Engineer: The target is Cyclin-G1: MTARLRDFAVKDLLSLTQFFGFNTETFSLAVNLLDRVLSKMKVQPRHLGCVGLSCFYLAVKSVEEERTVPLASDLIRISQYRFTVSDLMRMVKIVLDKVCWKVKATTAFQFLQLIIHSFKRTYHLKGGIALILKD

The starting nanobody, numbered sequentially along its chain: QVQLVESGGGLVQSGDSLRLSCTASGRKIIDFDVGWYRQAPGKRRELVADIHWTNETEYADSVKGRFTISRDNTKDTVYLQMNSLKPEDTAVYYCNARELLSDDQYWGKGTQVTVSS

In silico complex, binder last:
Amino acid sequence: MTARLRDFAVKDLLSLTQFFGFNTETFSLAVNLLDRVLSKMKVQPRHLGCVGLSCFYLAVKSVEEERTVPLASDLIRISQYRFTVSDLMRMVKIVLDKVCWKVKATTAFQFLQLIIHSFKRTYHLKGGIALILKD
Amino acid sequence: QVQLVESGGGLVQSGDSLRLSCTASGRKIIDFDVGWYRQAPGKRRELVADIHWTNETEYADSVKGRFTISRDNTKDTVYLQMNSLKPEDTAVYYCNARELLSDDQYWGKGTQVTVSS
Repeated sequence: MTARLRDFAVKDLLSLTQFFGFNTETFSLAVNLLDRVLSKMKVQPRHLGCVGLSCFYLAVKSVEEERTVPLASDLIRISQYRFTVSDLMRMVKIVLDKVCWKVKATTAFQFLQLIIHSFKRTYHLKGGIALILKD
Repeated sequence: QVQLVESGGGLVQSGDSLRLSCTASGRKIIDFDVGWYRQAPGKRRELVADIHWTNETEYADSVKGRFTISRDNTKDTVYLQMNSLKPEDTAVYYCNARELLSDDQYWGKGTQVTVSS
């Protein structure tokens, strides 16, 4: 039963990837994230749609260029799910906290490092290197 | 760890209404599916009503149109409004909370509802 439901969820993710014209890497990452959740967590069938779309949203945000990332509301509408953007974002946070966040010191740290690195590059271009060297 | 406390049970006459409350402590219920179950003597515990973490609801056929489940996440409380009560609704009513993406679930101690003819 779980394998059959997983396969339906994967087919939905493939359909979304094709609809939006996203990279096959996005699809592969989304399925990998879904399988990690399913291996580590108890996912009831009634939650699988939201979990799957949460994994897809994370994959899109990770792989696709920022300007090509659709609105979360569009993802929900195209997927024909009835839950809200707020529900999706809460599920994304839960997935990160329970699955990604435990592996996650690395992933959250990587996101923070990317943000900090962007900030340092901007600051460096504005002549901030002397401030860094004061240390 | 979550503690669930039910209240609002009692003895009423057929046709009356009651409102049950289930209040959680220790954790916020916003990320739980919460439901009401009931068990009459000699019978299996059965689902009465459930409210999804998205606020979607589900009802047993025997109570549709008569019972309404709702939740107030700011008070960590789930309600069961029971209208047009029948003697066959007599049971101990239990609150159950199930955490998302977990095997963890929690039960209250129950509250007795008795409907006399």

Analyst: Every structure and binding outcome here comes from computation, not experiment.

Engineer: Does the T54R mutant gain or lose affinity relative to the starting design?

Analyst: It loses a great deal of predicted affinity. The binder's Thr54, in CDR2, rests against the target's Phe83 and Asp87. Arginine could in principle pair with that aspartate, but no reliable complex emerges, so it may be too bulky here.

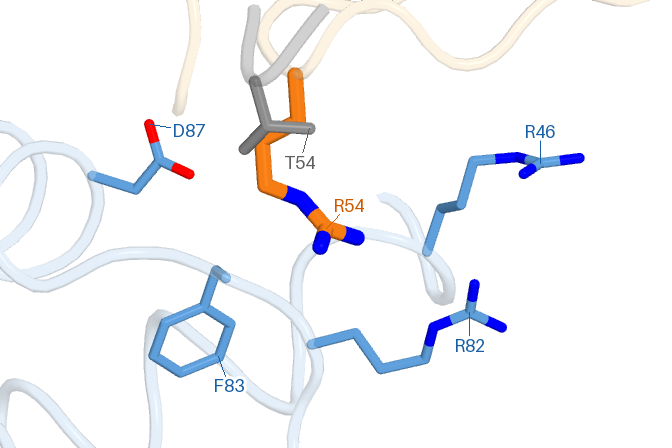
T54R near the target's Phe83 and Asp87, with the old side chain gray, the new one orange and target residues blue. Each close-up shows one of several predicted models, with close polar atoms joined by dashes; a bond that most other predictions lack is treated as absent in the text.

Engineer: Would S102E help or hurt?

Analyst: It is predicted to hurt badly. Ser102, in CDR3, shares a backbone-to-backbone hydrogen bond with the target's Lys42. Glutamate could keep such a bond, so the contacts don't explain why the mutant finds no convincing placement.

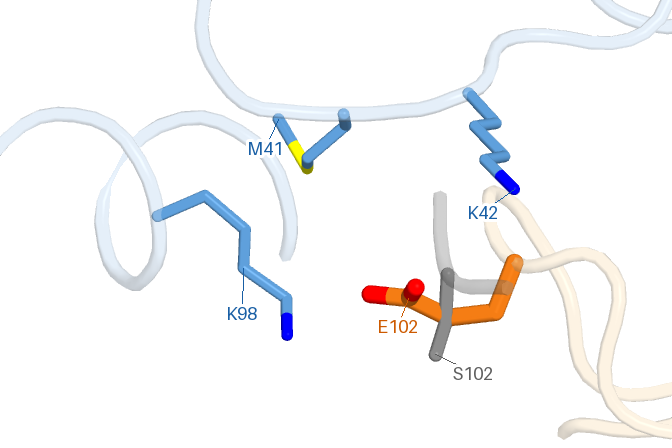
S102E beside the target's Met41, Lys42 and Lys98.

Engineer: Would the nanobody bind better or worse with I30Y, H52W and L100S together?

Analyst: Worse, by prediction. In the parent, Ile30 in CDR1 touches the target's Arg90, His52 meets its Arg46 and His47, and Leu100 lies against its His47 and Ile94. The mutant's position is uncertain, and no single substitution can be blamed.

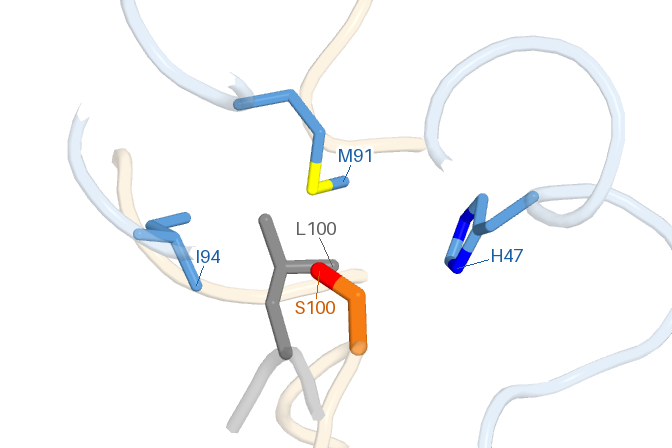
L100S with the target's His47, Met91 and Ile94.

Engineer: What does L101S do to affinity?

Analyst: Predicted affinity drops sharply. Leu101, in CDR3, nestles among the target's Met41, Val43, Met91 and Ile94. A small, polar serine presumably cannot cover that hydrophobic patch, and no dependable binding mode remains.

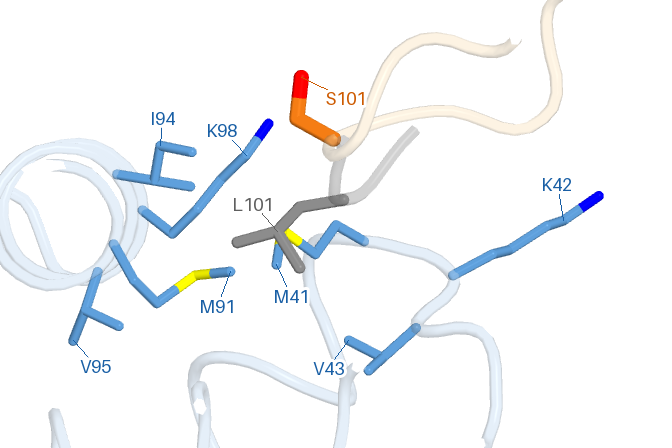
L101S among the target's Met41, Val43, Met91 and Ile94.

Engineer: Does D31N help or hurt the interaction?

Analyst: It helps in the prediction. Asp31, in CDR1, forms a salt bridge with the target's Arg90 and touches its Ile94, whereas asparagine hydrogen-bonds to Arg90. A neutral amide may be easier to bury beside a hydrophobic residue. This mutant becomes the parent.

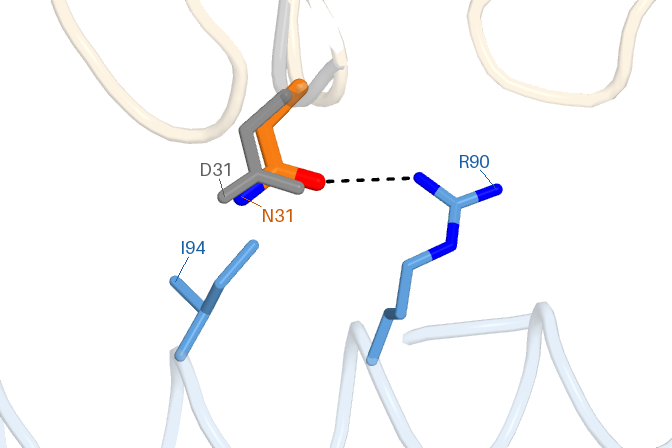
D31N next to the target's Arg90 and Ile94.

Engineer: Is binding better or worse after W53F, R98E and D103E?

Analyst: Better, as modelled. The binder's Arg98, in CDR3, sits near the target's Arg46, positive against positive. Glu98 instead forms salt bridges with Arg46 and Lys42 and a hydrogen bond with Gln44.

In CDR2, Phe53 keeps tryptophan's contacts with the target's Cys50 and Met91 and its backbone bond to Arg90, while gaining His47 and losing Asp87. Glu103 still touches the target's Lys42 but lacks Asp103's salt bridge. The charge reversal is an appealing explanation, though nothing isolates it. All three carry forward.

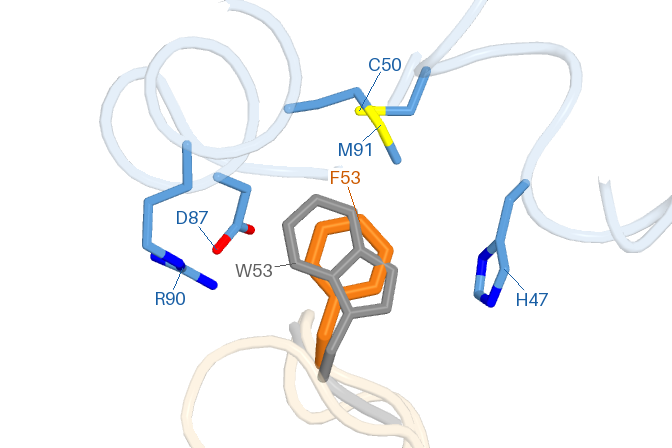
W53F with the target's His47, Cys50, Asp87, Arg90 and Met91.

Engineer: Do I30K, D33S and F53L together raise or lower affinity?

Analyst: They lower it steeply, according to the prediction, and leave no trustworthy complex. Lys30 puts a positive charge where isoleucine touches the target's Arg90. Ser33, in CDR1, gives up the acid that pairs with the target's Arg46, and Leu53 removes the ring lying against its His47 and Met91. Any of these could contribute.

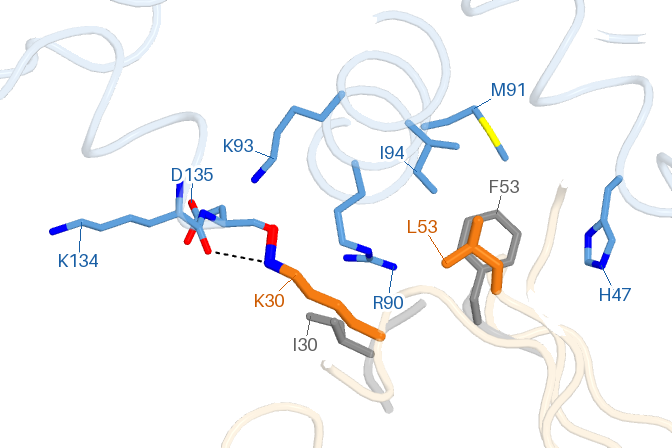
F53L and I30K near the target's His47, Arg90, Met91 and Ile94.

Engineer: Would L101S help or hurt on the current parent?

Analyst: It is again expected to hurt badly. Leucine's hydrophobic contacts, now including the target's Val51, give way to just a backbone hydrogen bond with the target's Lys98. The binder's Glu98 also loses its salt bridge to Lys42. Two parents giving the same result suggest that this leucine is an anchor.

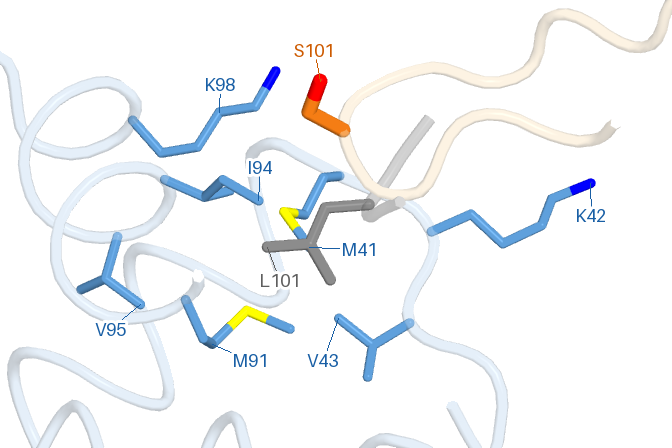
L101S facing the target's Met41, Val43, Met91, Ile94 and Lys98.

Engineer: Better or worse with D33Y?

Analyst: Far worse predicted binding. Asp33 makes a salt bridge with the target's Arg46 and a hydrogen bond with its His47. Tyrosine is bulky and uncharged, and the mutant has no clear placement, plausibly because that pairing is gone.

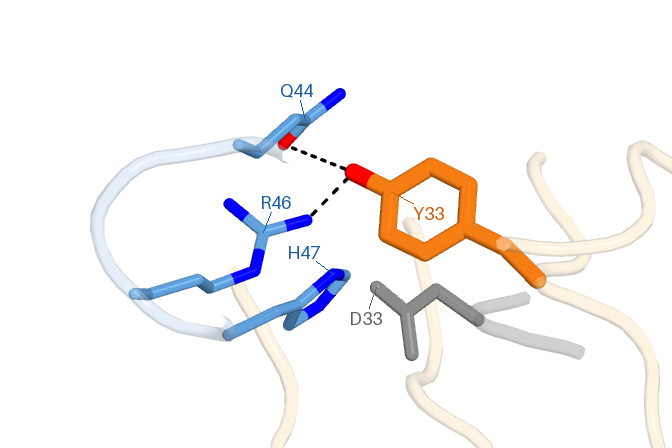
D33Y beside the target's Gln44, Arg46 and His47.

Engineer: Does H52E gain or lose affinity?

Analyst: It gains predicted affinity. In this parent His52, in CDR2, touches only the target's Arg46, while glutamate touches His47 too. Neighboring Phe53 trades the target's Cys50 for Asp87. Glu52 forms no salt bridge, so the contacts don't clearly explain the gain. This is the new parent.

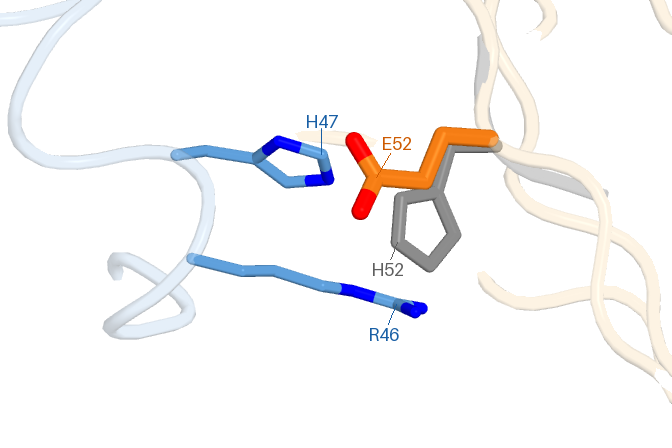
H52E against the target's Arg46 and His47.

Engineer: Would I30V help or hurt?

Analyst: Neither, really, in the prediction. Valine leans on the target's Arg90 as isoleucine does, so the extra carbon seems dispensable. The parent keeps Ile30.

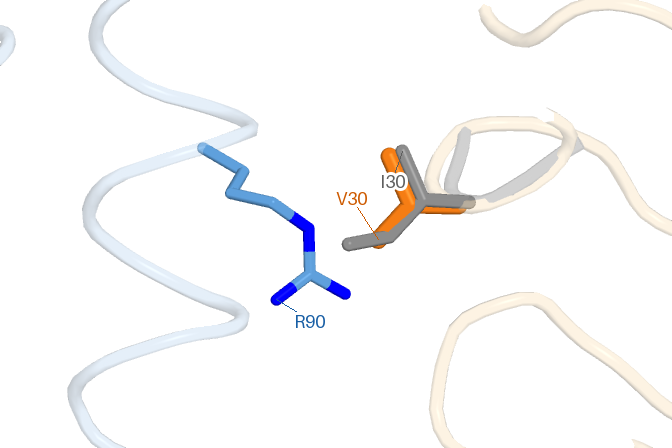
I30V next to the target's Arg90.

Engineer: Would it bind better or worse after D33G?

Analyst: Much worse, as computed. Glycine holds no lasting contact where aspartate grips the target's Arg46 and His47. The binder's Glu52 picks up a hydrogen bond to His47, but its Glu99 and Leu101 lose backbone bonds to the target's Gln44. Since both removing and enlarging the side chain are costly, the short acid itself probably matters.

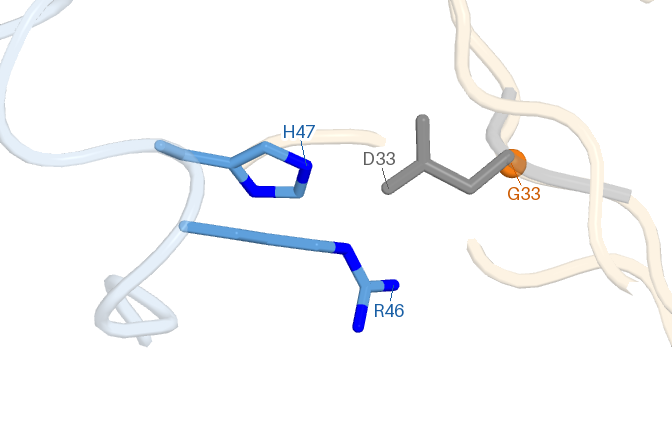
D33G with the target's Arg46 and His47.

Engineer: Is E52T a gain or a loss?

Analyst: Neither; predicted affinity is about level. Threonine touches the target's Arg46 and His47 just as glutamate does, although Phe53 slips off the target's Asp87 and Leu101 off its Val51. Negative charge therefore seems unnecessary here, and fit may matter more. Glu52 stays.

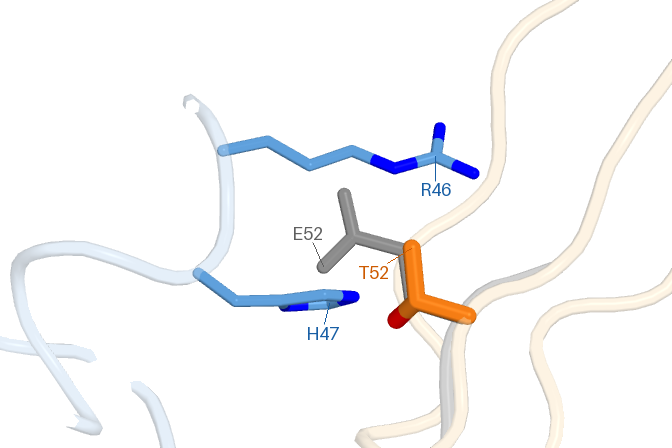
E52T against the target's Arg46 and His47.

Engineer: Do D33Y, L101V and S102E together help or hurt?

Analyst: They hurt predicted binding severely, with no credible complex. Tyr33 cannot form the salt bridge to the target's Arg46, Val101 has less reach into the hydrophobic patch, and Glu102 replaces a serine that only grazes the target's Lys42 and Gln44. D33Y and S102E are each damaging alone in earlier parents, so this says little about valine.

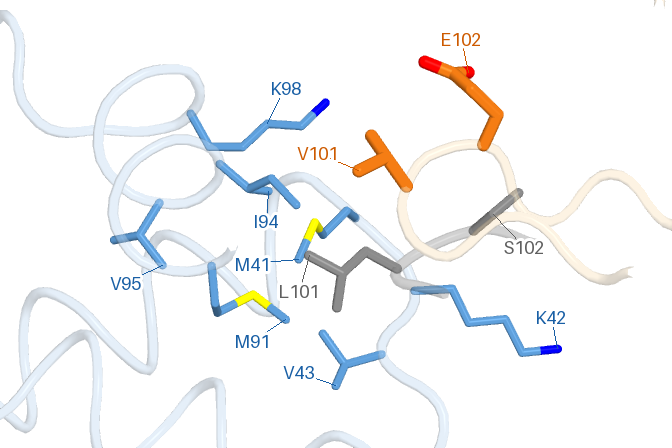
L101V and S102E near the target's Met41, Lys42, Val43, Met91 and Ile94.

Engineer: And S102T, better or worse?

Analyst: Worse, by prediction. Threonine only brushes the target's Lys42 and Lys98, but elsewhere the binder's Glu52, Phe53 and Glu98 lose packing against the target's His47, Asp87 and Gln44, respectively. With glutamate also unfavorable, a larger side chain here may shift the loop. Ser102 stays.

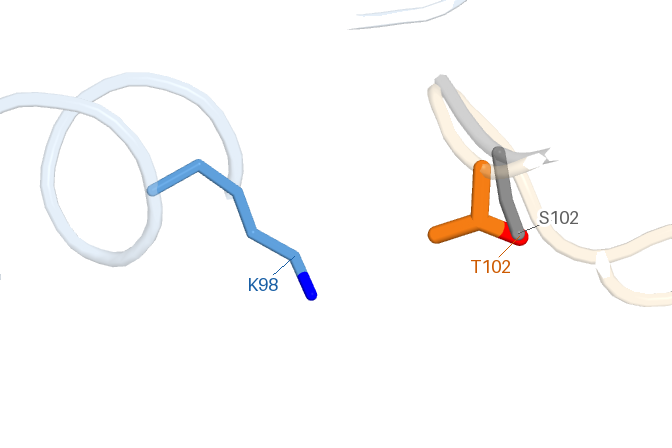
S102T near the target's Lys98.

Engineer: Which design is best overall?

Analyst: The one carrying D31N, H52E, W53F, R98E and D103E. It has a confidently modelled interface and far better predicted binding than the start: QVQLVESGGGLVQSGDSLRLSCTASGRKIINFDVGWYRQAPGKRRELVADIEFTNETEYADSVKGRFTISRDNTKDTVYLQMNSLKPEDTAVYYCNAEELLSEDQYWGKGTQVTVSS

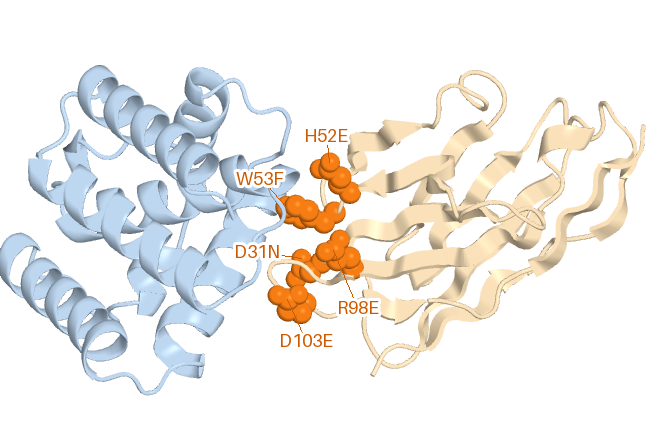
The whole final complex, with the target pale blue, the binder pale orange and side chains that differ from the start as orange spheres.

Engineer: What does this target want from a binder?

Analyst: The predictions favor a hydrophobic anchor alongside acidic partners for the target's basic residues. The binder's Leu101 covers the target's Met41, Val43, Val51, Met91 and Ile94, with Leu100 and the aromatic Phe53 packing nearby. The binder's Asp33 holds the target's Arg46 and His47, while its Asp50, Glu56 and Glu98 pair with Arg46, Arg82 and Lys42, respectively, though those pairings are not tested individually.

Not every basic residue needs an acid. Neutral Asn31 is favored beside the target's Arg90, and binder position 52 accepts threonine or glutamate. Position 30 takes isoleucine or valine. The predictions argue against losing Asp33, putting serine at 101, placing arginine at 54, or enlarging Ser102.